Q: What chemical problem does this site pose for a binder?

A: The target is the bacterial mercuric resistance operon regulatory protein. The site spans helices and loops where hydrophobic side chains lie among acidic and basic ones, so a binder has to cover greasy surface while accommodating both kinds of charge. All the structures and effects on binding discussed here are computed, not measured.

Q: The target sequence is: MEPFTIGKLARLSGVGVETVRFYERRGLIKQPAVKEGFRKYSEADAQRIRFIKRAQDLGFTLKEIKVLLELNADPRSTCADIKDQTEAKMKEVEEKIRDLKKMKKSLERLSVACGEGKKAIAHCEILNCFEPGWKCE

The starting nanobody is: QVQLVESGGGLVQPGGSLRLSCAASGFTFRDYIMNWYRQVPGQGLEWVTSISDWFPTLYADSVKGRFTVSRDNPKSTVSLQMNSLKPEDTGVYYCMARYPFKAGDDHWGQGTQVTVSS

Folding the sequences together gives this model.
Amino acid sequence: MEPFTIGKLARLSGVGVETVRFYERRGLIKQPAVKEGFRKYSEADAQRIRFIKRAQDLGFTLKEIKVLLELNADPRSTCADIKDQTEAKMKEVEEKIRDLKKMKKSLERLSVACGEGKKAIAHCEILNCFEPGWKCE
Amino acid sequence: QVQLVESGGGLVQPGGSLRLSCAASGFTFRDYIMNWYRQVPGQGLEWVTSISDWFPTLYADSVKGRFTVSRDNPKSTVSLQMNSLKPEDTGVYYCMARYPFKAGDDHWGQGTQVTVSS
């Protein structure tokens, strides 16, 4: 049988070996003991890494992911506990979307304000947009 | 295929100790969260403790400081050391294996009787 090494784990999990080692250092997965000359990982390790990677892609921090992992393991936890974590993250994402929309609107105004772009740089209002508070209206 | 066999139950006086063991087979033991539950007479099924390789070990408040769970992955066993036993600890103790991050059937042992009585 092909050994379930860190390389196989990384491949099955869709991450690099350095990511697996990073998760080990952060205590998100446990490094197995050496047996028969190498560290033998498992399908559960791969599934755990896939869960962690997916949560990171959704914007959870490693601290928040540790909370999710602990909730999953605690039999007193309910689906409502996971839902609460998800809703809190959704509100953060909504705030980021609003900020990005404001940024896009400011860039649109700046593009129009510059017109044909023939002004000398000393007279270019674009520089005012880099003041705190987006001062380019 | 999957088997969980509990042992070590018995009759003990209040203040005494027992050590339960659960032998597992038919699955990759280190991948599972191992749990102890108990069925107390006149009450429902009660969670006692959980142990895994990745998550903090957890204890029900009623047993903290008195019970200690441990696992031996090479031997595919989980043990429950029960100290300072009380009549309220009387019940059938079940070993249960759960695969994390996957909805599915839990695997249960047949249980072992613990009786705390003078």

Numbering runs sequentially along each chain, with no antibody scheme. The first trial is Phe101Ile in CDR3, the nanobody's third binding loop. The ring rests against the target's Arg48, Phe51, Leu69 and Asn72. What happens?

A: The variant is a better predicted binder and becomes the working design. Ile101 still touches Arg48, Phe51 and Leu69, and its backbone now hydrogen-bonds to Asn72. A smaller hydrophobic side chain may let the loop settle closer.

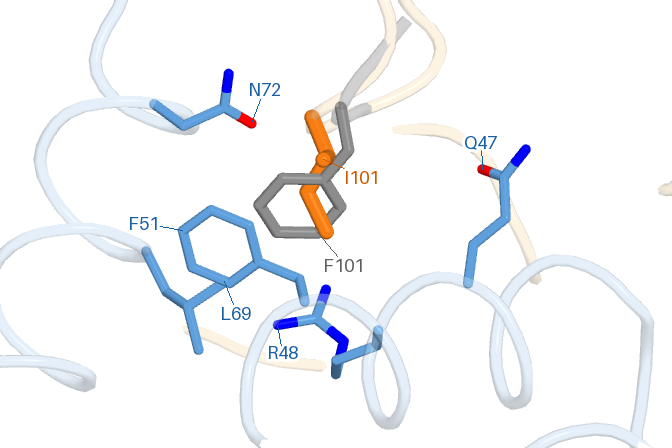
Phe101Ile near the target's Arg48, Phe51, Leu69 and Asn72, with the old side chain in gray, the new one in orange and target residues in blue. Throughout, dashed lines are the polar contacts of just the one model drawn; the text goes by what most predictions agree on, which may be fewer bonds.

Q: Asp31 in CDR1 hydrogen-bonds to the target's Ser42 and lies against Ala44. What about Asp31Asn?

A: Predicted binding is much weaker, and the nanobody has no reliable placement. Asparagine is similar in size and can also hydrogen-bond, so the charge may matter, but the contacts do not show why.

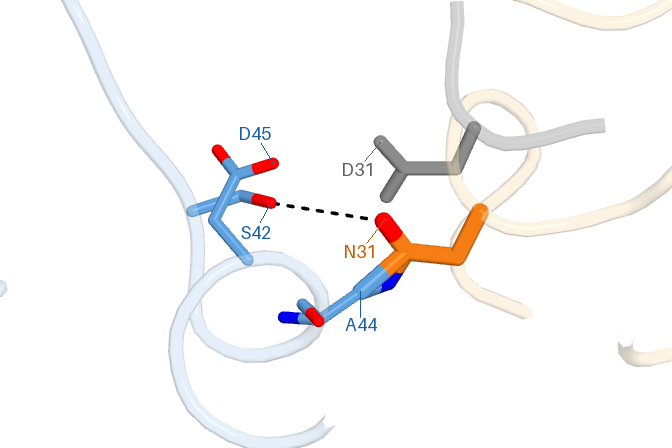
Asp31Asn beside the target's Ser42, Ala44 and Asp45.

Q: Pro100 in CDR3 only grazes the target's Asn72. How does Pro100Leu fare?

A: It is predicted to be very harmful, leaving the binding geometry uncertain. Proline restricts the backbone, so it may hold the loop in shape despite touching so little.

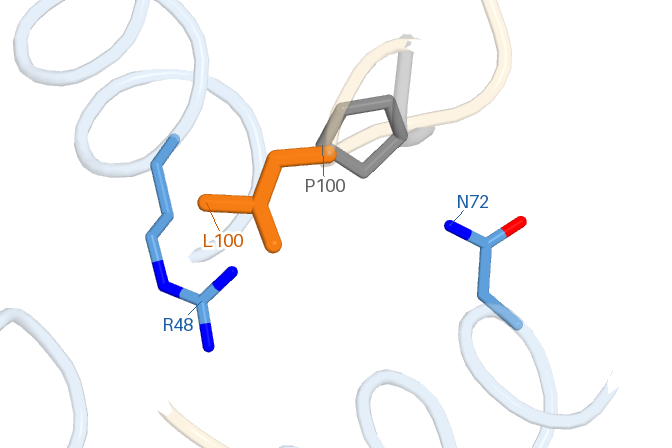
Pro100Leu near the target's Arg48 and Asn72.

Q: Take Tyr59Arg in CDR2 with Pro100Leu and Ile101Leu. Tyr59 brushes the target's Arg76, Pro100 brushes Asn72, and Ile101 contacts Arg48, Phe51, Leu69 and Asn72. What results?

A: This variant is far less likely to bind, by the model, and yields no trustworthy complex. Pro100Leu does comparable damage alone, so the other two changes cannot be judged here.

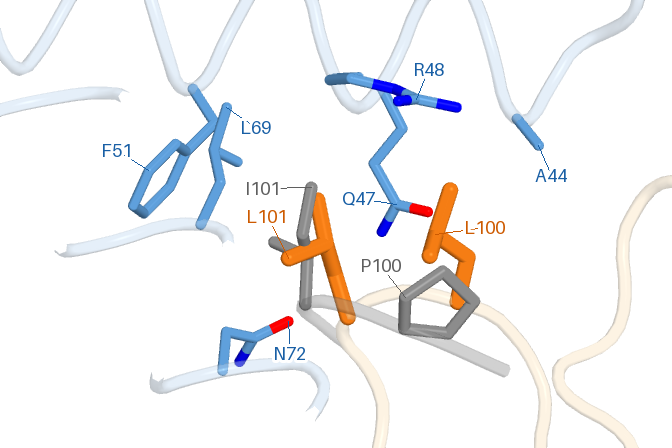
Ile101Leu and Pro100Leu among the target's Arg48, Phe51, Leu69 and Asn72.

Q: And Pro100His, exchanging that light touch on the target's Asn72 for a polar ring?

A: It is inferior by the score. His100 hydrogen-bonds to the backbone of the target's Ala44 and leans on Ala44 and Arg48, but the binder's Arg98 loses its hydrogen bond to the Asn72 backbone. The new contacts apparently do not repay a shift in the loop, so proline stays.

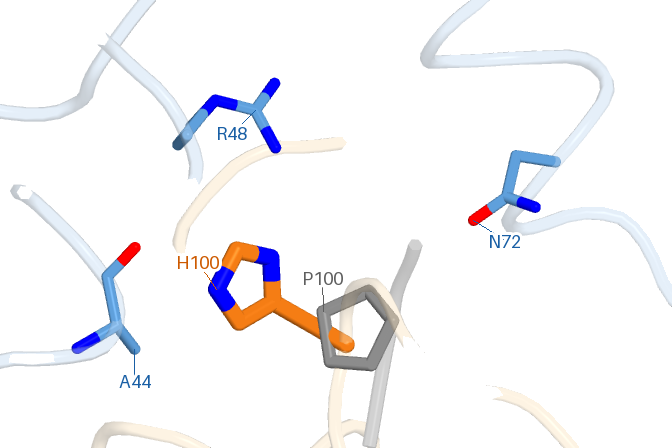
Pro100His with the target's Ala44, Arg48 and Asn72.

Q: Tyr99 in CDR3 sits against the target's Ala44 and hydrogen-bonds to both its backbone and Gln47. What does Tyr99Arg do?

A: Predicted binding is stronger, and this becomes the working design. Arg99 keeps the Ala44 packing and the Gln47 bond, though not the backbone bond. Elsewhere, the binder's Arg30 gains contact with the target's Pro32, and the binder's Asp31 comes close to the like-charged Asp45. A positive side chain may suit the neighborhood of the target's Glu43 and Asp45, but Arg99 forms no salt bridge, so the cause is uncertain.

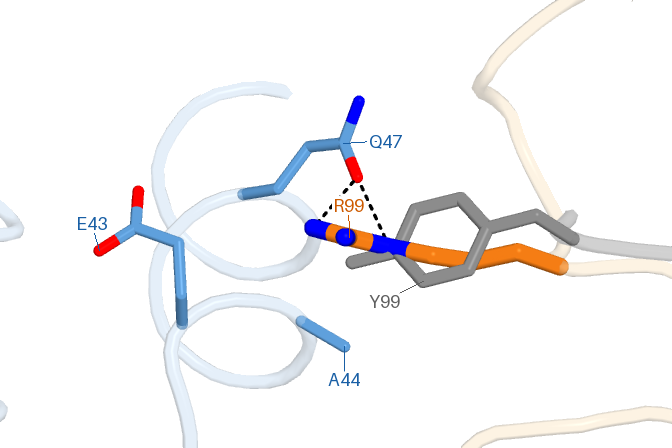
Tyr99Arg beside the target's Glu43, Ala44 and Gln47.

Q: The binder's Arg30, in CDR1, forms a salt bridge with the target's Asp45, touches Pro32 and hydrogen-bonds to the backbone of the target's Lys30. What about Arg30Asp?

A: The result is a far poorer predicted binder. Asp30 makes no lasting contact with the target. Reversing the charge probably turns attraction to Asp45 into repulsion, and the shorter side chain lacks arginine's reach.

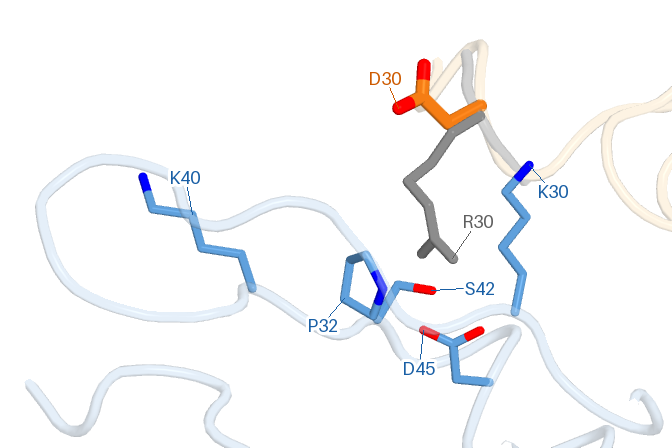
Arg30Asp near the target's Lys30, Pro32 and Asp45.

Q: Consider Leu58Asp, Arg98Gln and Ile101Glu. Leu58 in CDR2 lies on the target's Asp74, Arg98 in CDR3 bonds to the Asn72 backbone, and Ile101 covers Arg48, Phe51 and Leu69. How do they do together?

A: They are predicted to be very harmful, with no dependable docking. An acid beside Asp74 and another against hydrophobic surface are both plausible costs, as is losing the arginine, but the trial cannot separate them.

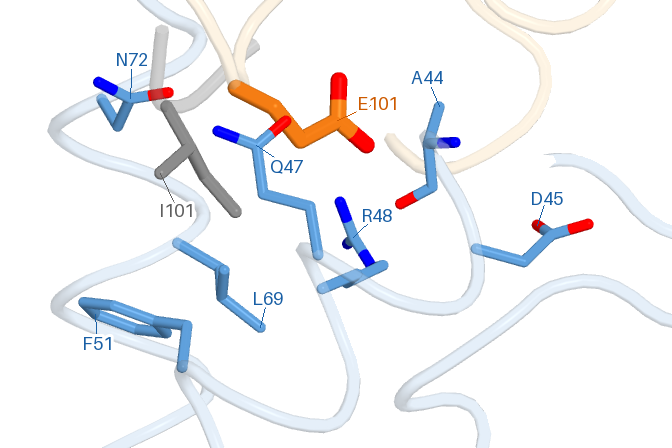
Ile101Glu laid onto the earlier design's pose, with the target's Arg48, Phe51, Leu69 and Asn72.

Q: What if the same three residues, with the same contacts, undergo Leu58Val, Arg98Glu and Ile101Gln?

A: That variant is far inferior by the score, and its position on the target is unresolved. Both combinations remove Arg98 and make position 101 polar, so either feature could be responsible, and shortening Leu58 may contribute.

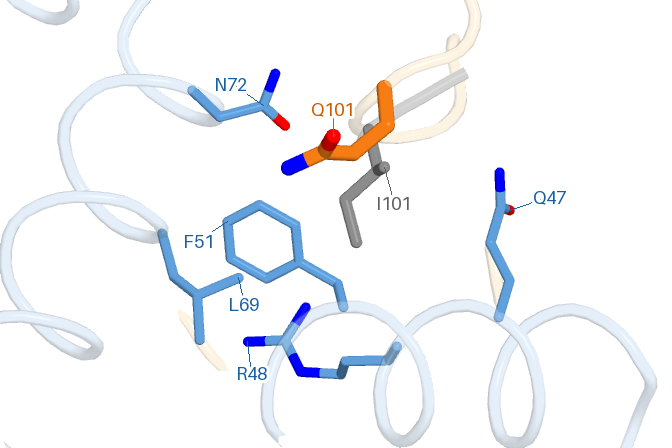
Ile101Gln laid onto the earlier design's pose, with the target's Arg48, Phe51, Leu69 and Asn72.

Q: What about Arg98Thr alone, at the residue that hydrogen-bonds to the target's Asn72 backbone?

A: The nanobody is much less likely to bind, by the model, and no convincing arrangement emerges. Threonine may be too short to reach that backbone, and it also lacks the positive charge. Replacing Arg98 can thus be enough for a large predicted loss.

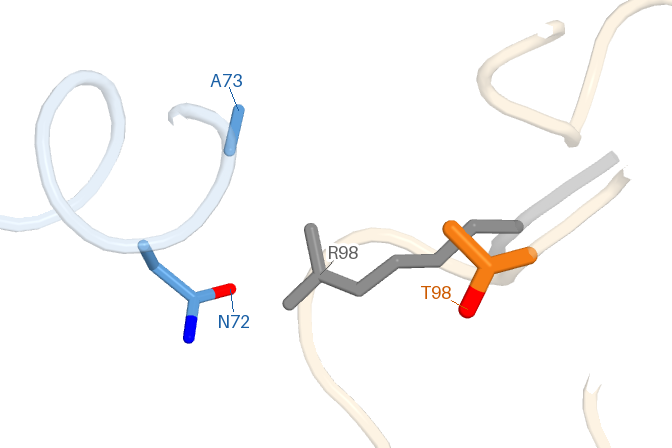
Arg98Thr near the target's Asn72 and Ala73.

Q: Another trial combines Arg30Thr and Ile33Ser in CDR1 with Trp54Leu in CDR2. Arg30 contacts the target's Lys30, Pro32 and Asp45, Ile33 touches Ala73, and Trp54 lies against the target's Lys30 and Arg48. What follows?

A: Predicted binding is far weaker, with no credible complex. The changes remove a salt bridge partner and shrink two packing side chains at once, so none can be singled out.

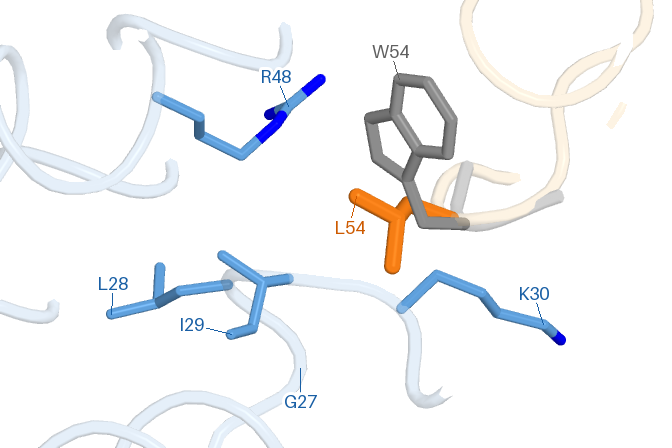
Trp54Leu near the target's Leu28, Ile29, Lys30 and Arg48.

Q: Phe55 in CDR2 nestles against the target's Arg48, Leu69, Glu70 and Ala73. How does Phe55Arg fare?

A: It is a much poorer predicted binder that the model cannot place with confidence. Although Glu70 might seem to invite arginine, the change probably sacrifices hydrophobic packing and brings a positive charge close to Arg48.

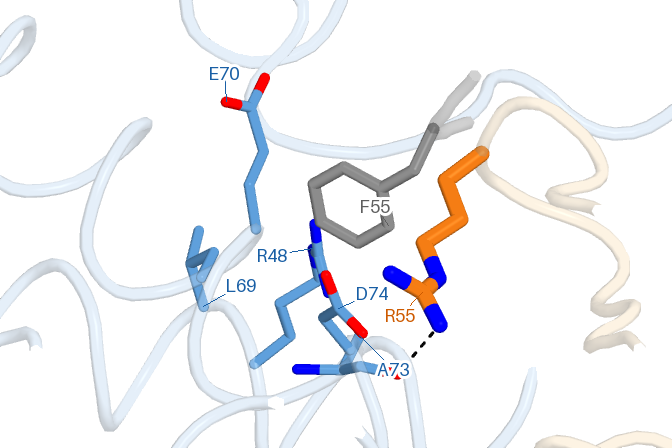
Phe55Arg among the target's Arg48, Leu69, Glu70 and Ala73.

Q: Arg98Ile puts a hydrophobic side chain where arginine bonds to the target's Asn72 backbone. What is the effect?

A: It is predicted to be very harmful, again without a reliable complex. Every replacement tried here, alone or in combination, is shorter and lacks the positive charge. That suggests arginine's reach or charge matters, whether for contacting the target or for supporting the loop.

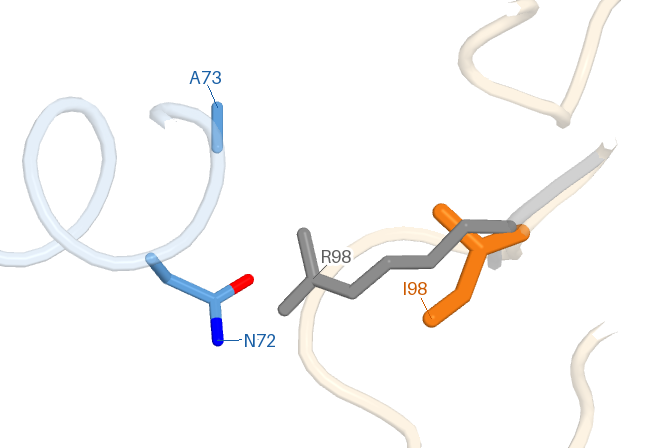
Arg98Ile laid onto the earlier design's pose, near the target's Asn72 and Ala73.

Q: Take Phe55Asn, Arg99Tyr and Ile101Phe. Phe55 touches the target's Arg48, Leu69, Glu70 and Ala73, Arg99 meets Ala44 and Gln47, and Ile101 contacts Arg48, Phe51, Leu69 and Asn72. How does this compare?

A: It is inferior to the working design by the score. Asn55 hydrogen-bonds to Arg48 and touches Ala73, but no longer covers Leu69 or Glu70. Tyr99 keeps the Ala44 and Gln47 contacts, while Phe101 fills the same patch and adds a backbone bond to Gln47. The binder's Arg30 trades the target's Lys30 and Pro32 for Ser42. Two of these changes undo earlier predicted gains, so the drop cannot be pinned on Asn55.

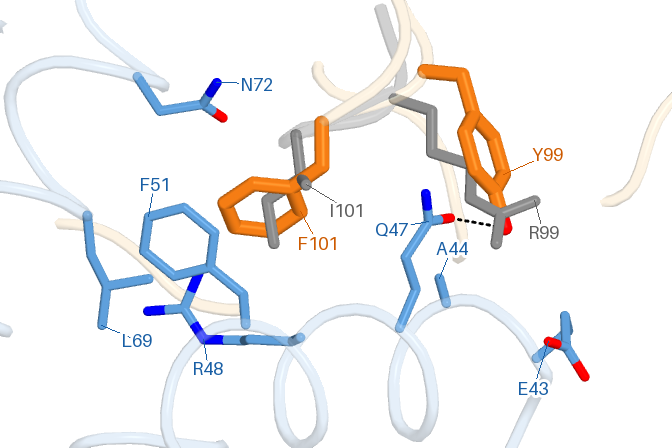
Ile101Phe and Arg99Tyr with the target's Ala44, Gln47, Arg48, Phe51 and Leu69.

Q: In the working design, Pro100 skims the target's Gln47, Arg48 and Asn72. What does Pro100Phe do?

A: Predicted binding is much weaker, and no settled pose appears. Leucine, histidine and phenylalanine all fall short of proline, which fits a need for its constrained backbone, its small size or both.

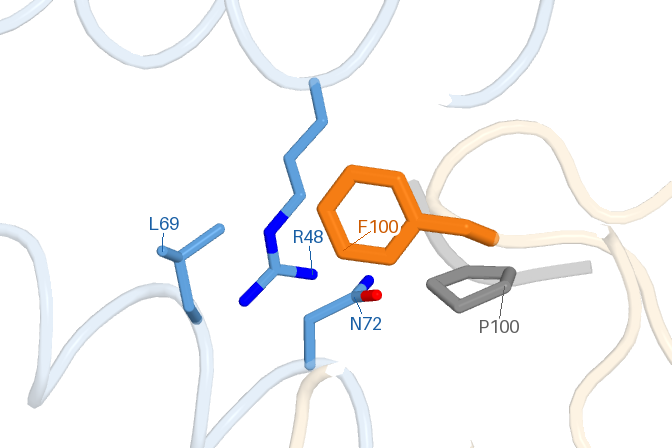
Pro100Phe near the target's Arg48, Leu69 and Asn72.

Q: Ile33 rests on the target's Ala73. What about Ile33Thr?

A: The variant is far less likely to bind, by the model. Thr33 holds no stable contact, the binder's Arg30 leaves the target's Pro32, and Arg98 loses its bond to Asn72. This small hydrophobic contact may help seat the neighboring loops.

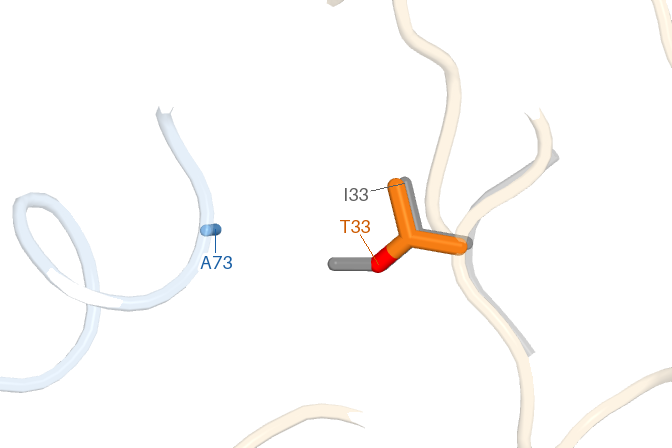
Ile33Thr beside the target's Ala73.

Q: Consider Ser50Gln and Thr57Pro in CDR2, with Ile101Leu. Ser50 hardly reaches the target's Pro75, Thr57 has no consistent contact, and Ile101 covers Arg48, Phe51 and Leu69 while its backbone bonds to Asn72. What happens?

A: The combination is predicted to be helpful and becomes the working design. Gln50 hydrogen-bonds to the Ala73 backbone. Leu101 retains the hydrophobic contacts, adds packing on Asn72, and bonds through its backbone to both Gln47 and Asn72. Pro57 stays off the target, while the binder's Phe55 gains contact with Lys66. Longer reach at 50, a stiffer CDR2 or a closer fit at 101 could each contribute, and none is isolated.

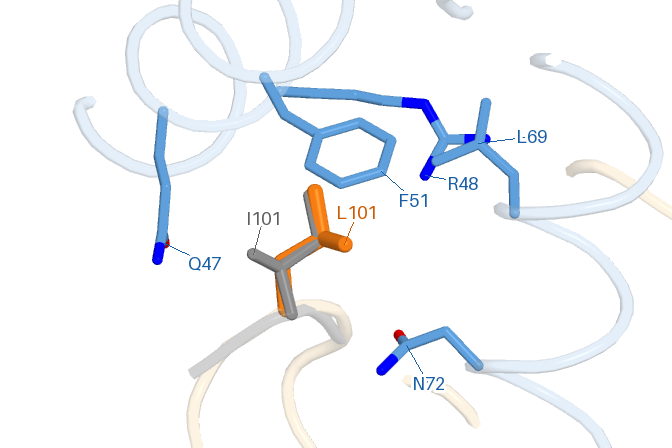
Ile101Leu among the target's Gln47, Arg48, Phe51, Leu69 and Asn72.

Q: Which design is best overall?

A: That last one, a far better predicted binder than the start, with a confidently modelled interface. It carries Ser50Gln, Thr57Pro, Tyr99Arg and Phe101Leu, and its sequence is: QVQLVESGGGLVQPGGSLRLSCAASGFTFRDYIMNWYRQVPGQGLEWVTQISDWFPPLYADSVKGRFTVSRDNPKSTVSLQMNSLKPEDTGVYYCMARRPLKAGDDHWGQGTQVTVSS

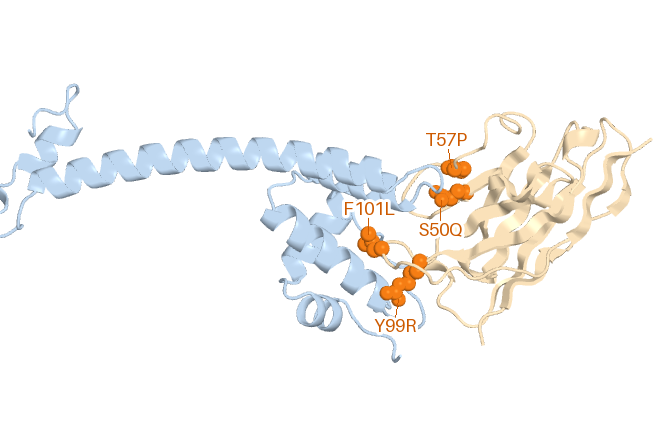
The whole final complex, with the target in pale blue, the binder in pale orange and side chains that differ from the start as orange spheres.

Q: What does this target want from a binder?

A: The predictions favor a hydrophobic center, with leucine or isoleucine at binder position 101 against the target's Arg48, Phe51 and Leu69, phenylalanine at 55 over Leu69 and Ala73, and isoleucine at 33 on Ala73. The binder's Trp47, Trp54 and Leu58 add packing on the target's Pro75, Arg48 and Asp74 respectively, though none is tested alone.

Around that center, they favor the binder's Arg30 paired with the target's Asp45, Asp31 bonded to Ser42, and Arg99 bonded to Gln47. Gln50 reaches the Ala73 backbone, but is supported only together with Pro57 and Leu101. They also favor keeping the binder's Pro100 and Arg98, even though neither makes a firm contact in the final complex.

The changes to avoid, by these predictions, are reversing the charge at 30, neutralizing 31, making 33 polar, putting arginine at 55, shortening 98 and replacing the proline at 100. Polar residues at 101 also look unfavorable, though they appear only in combinations.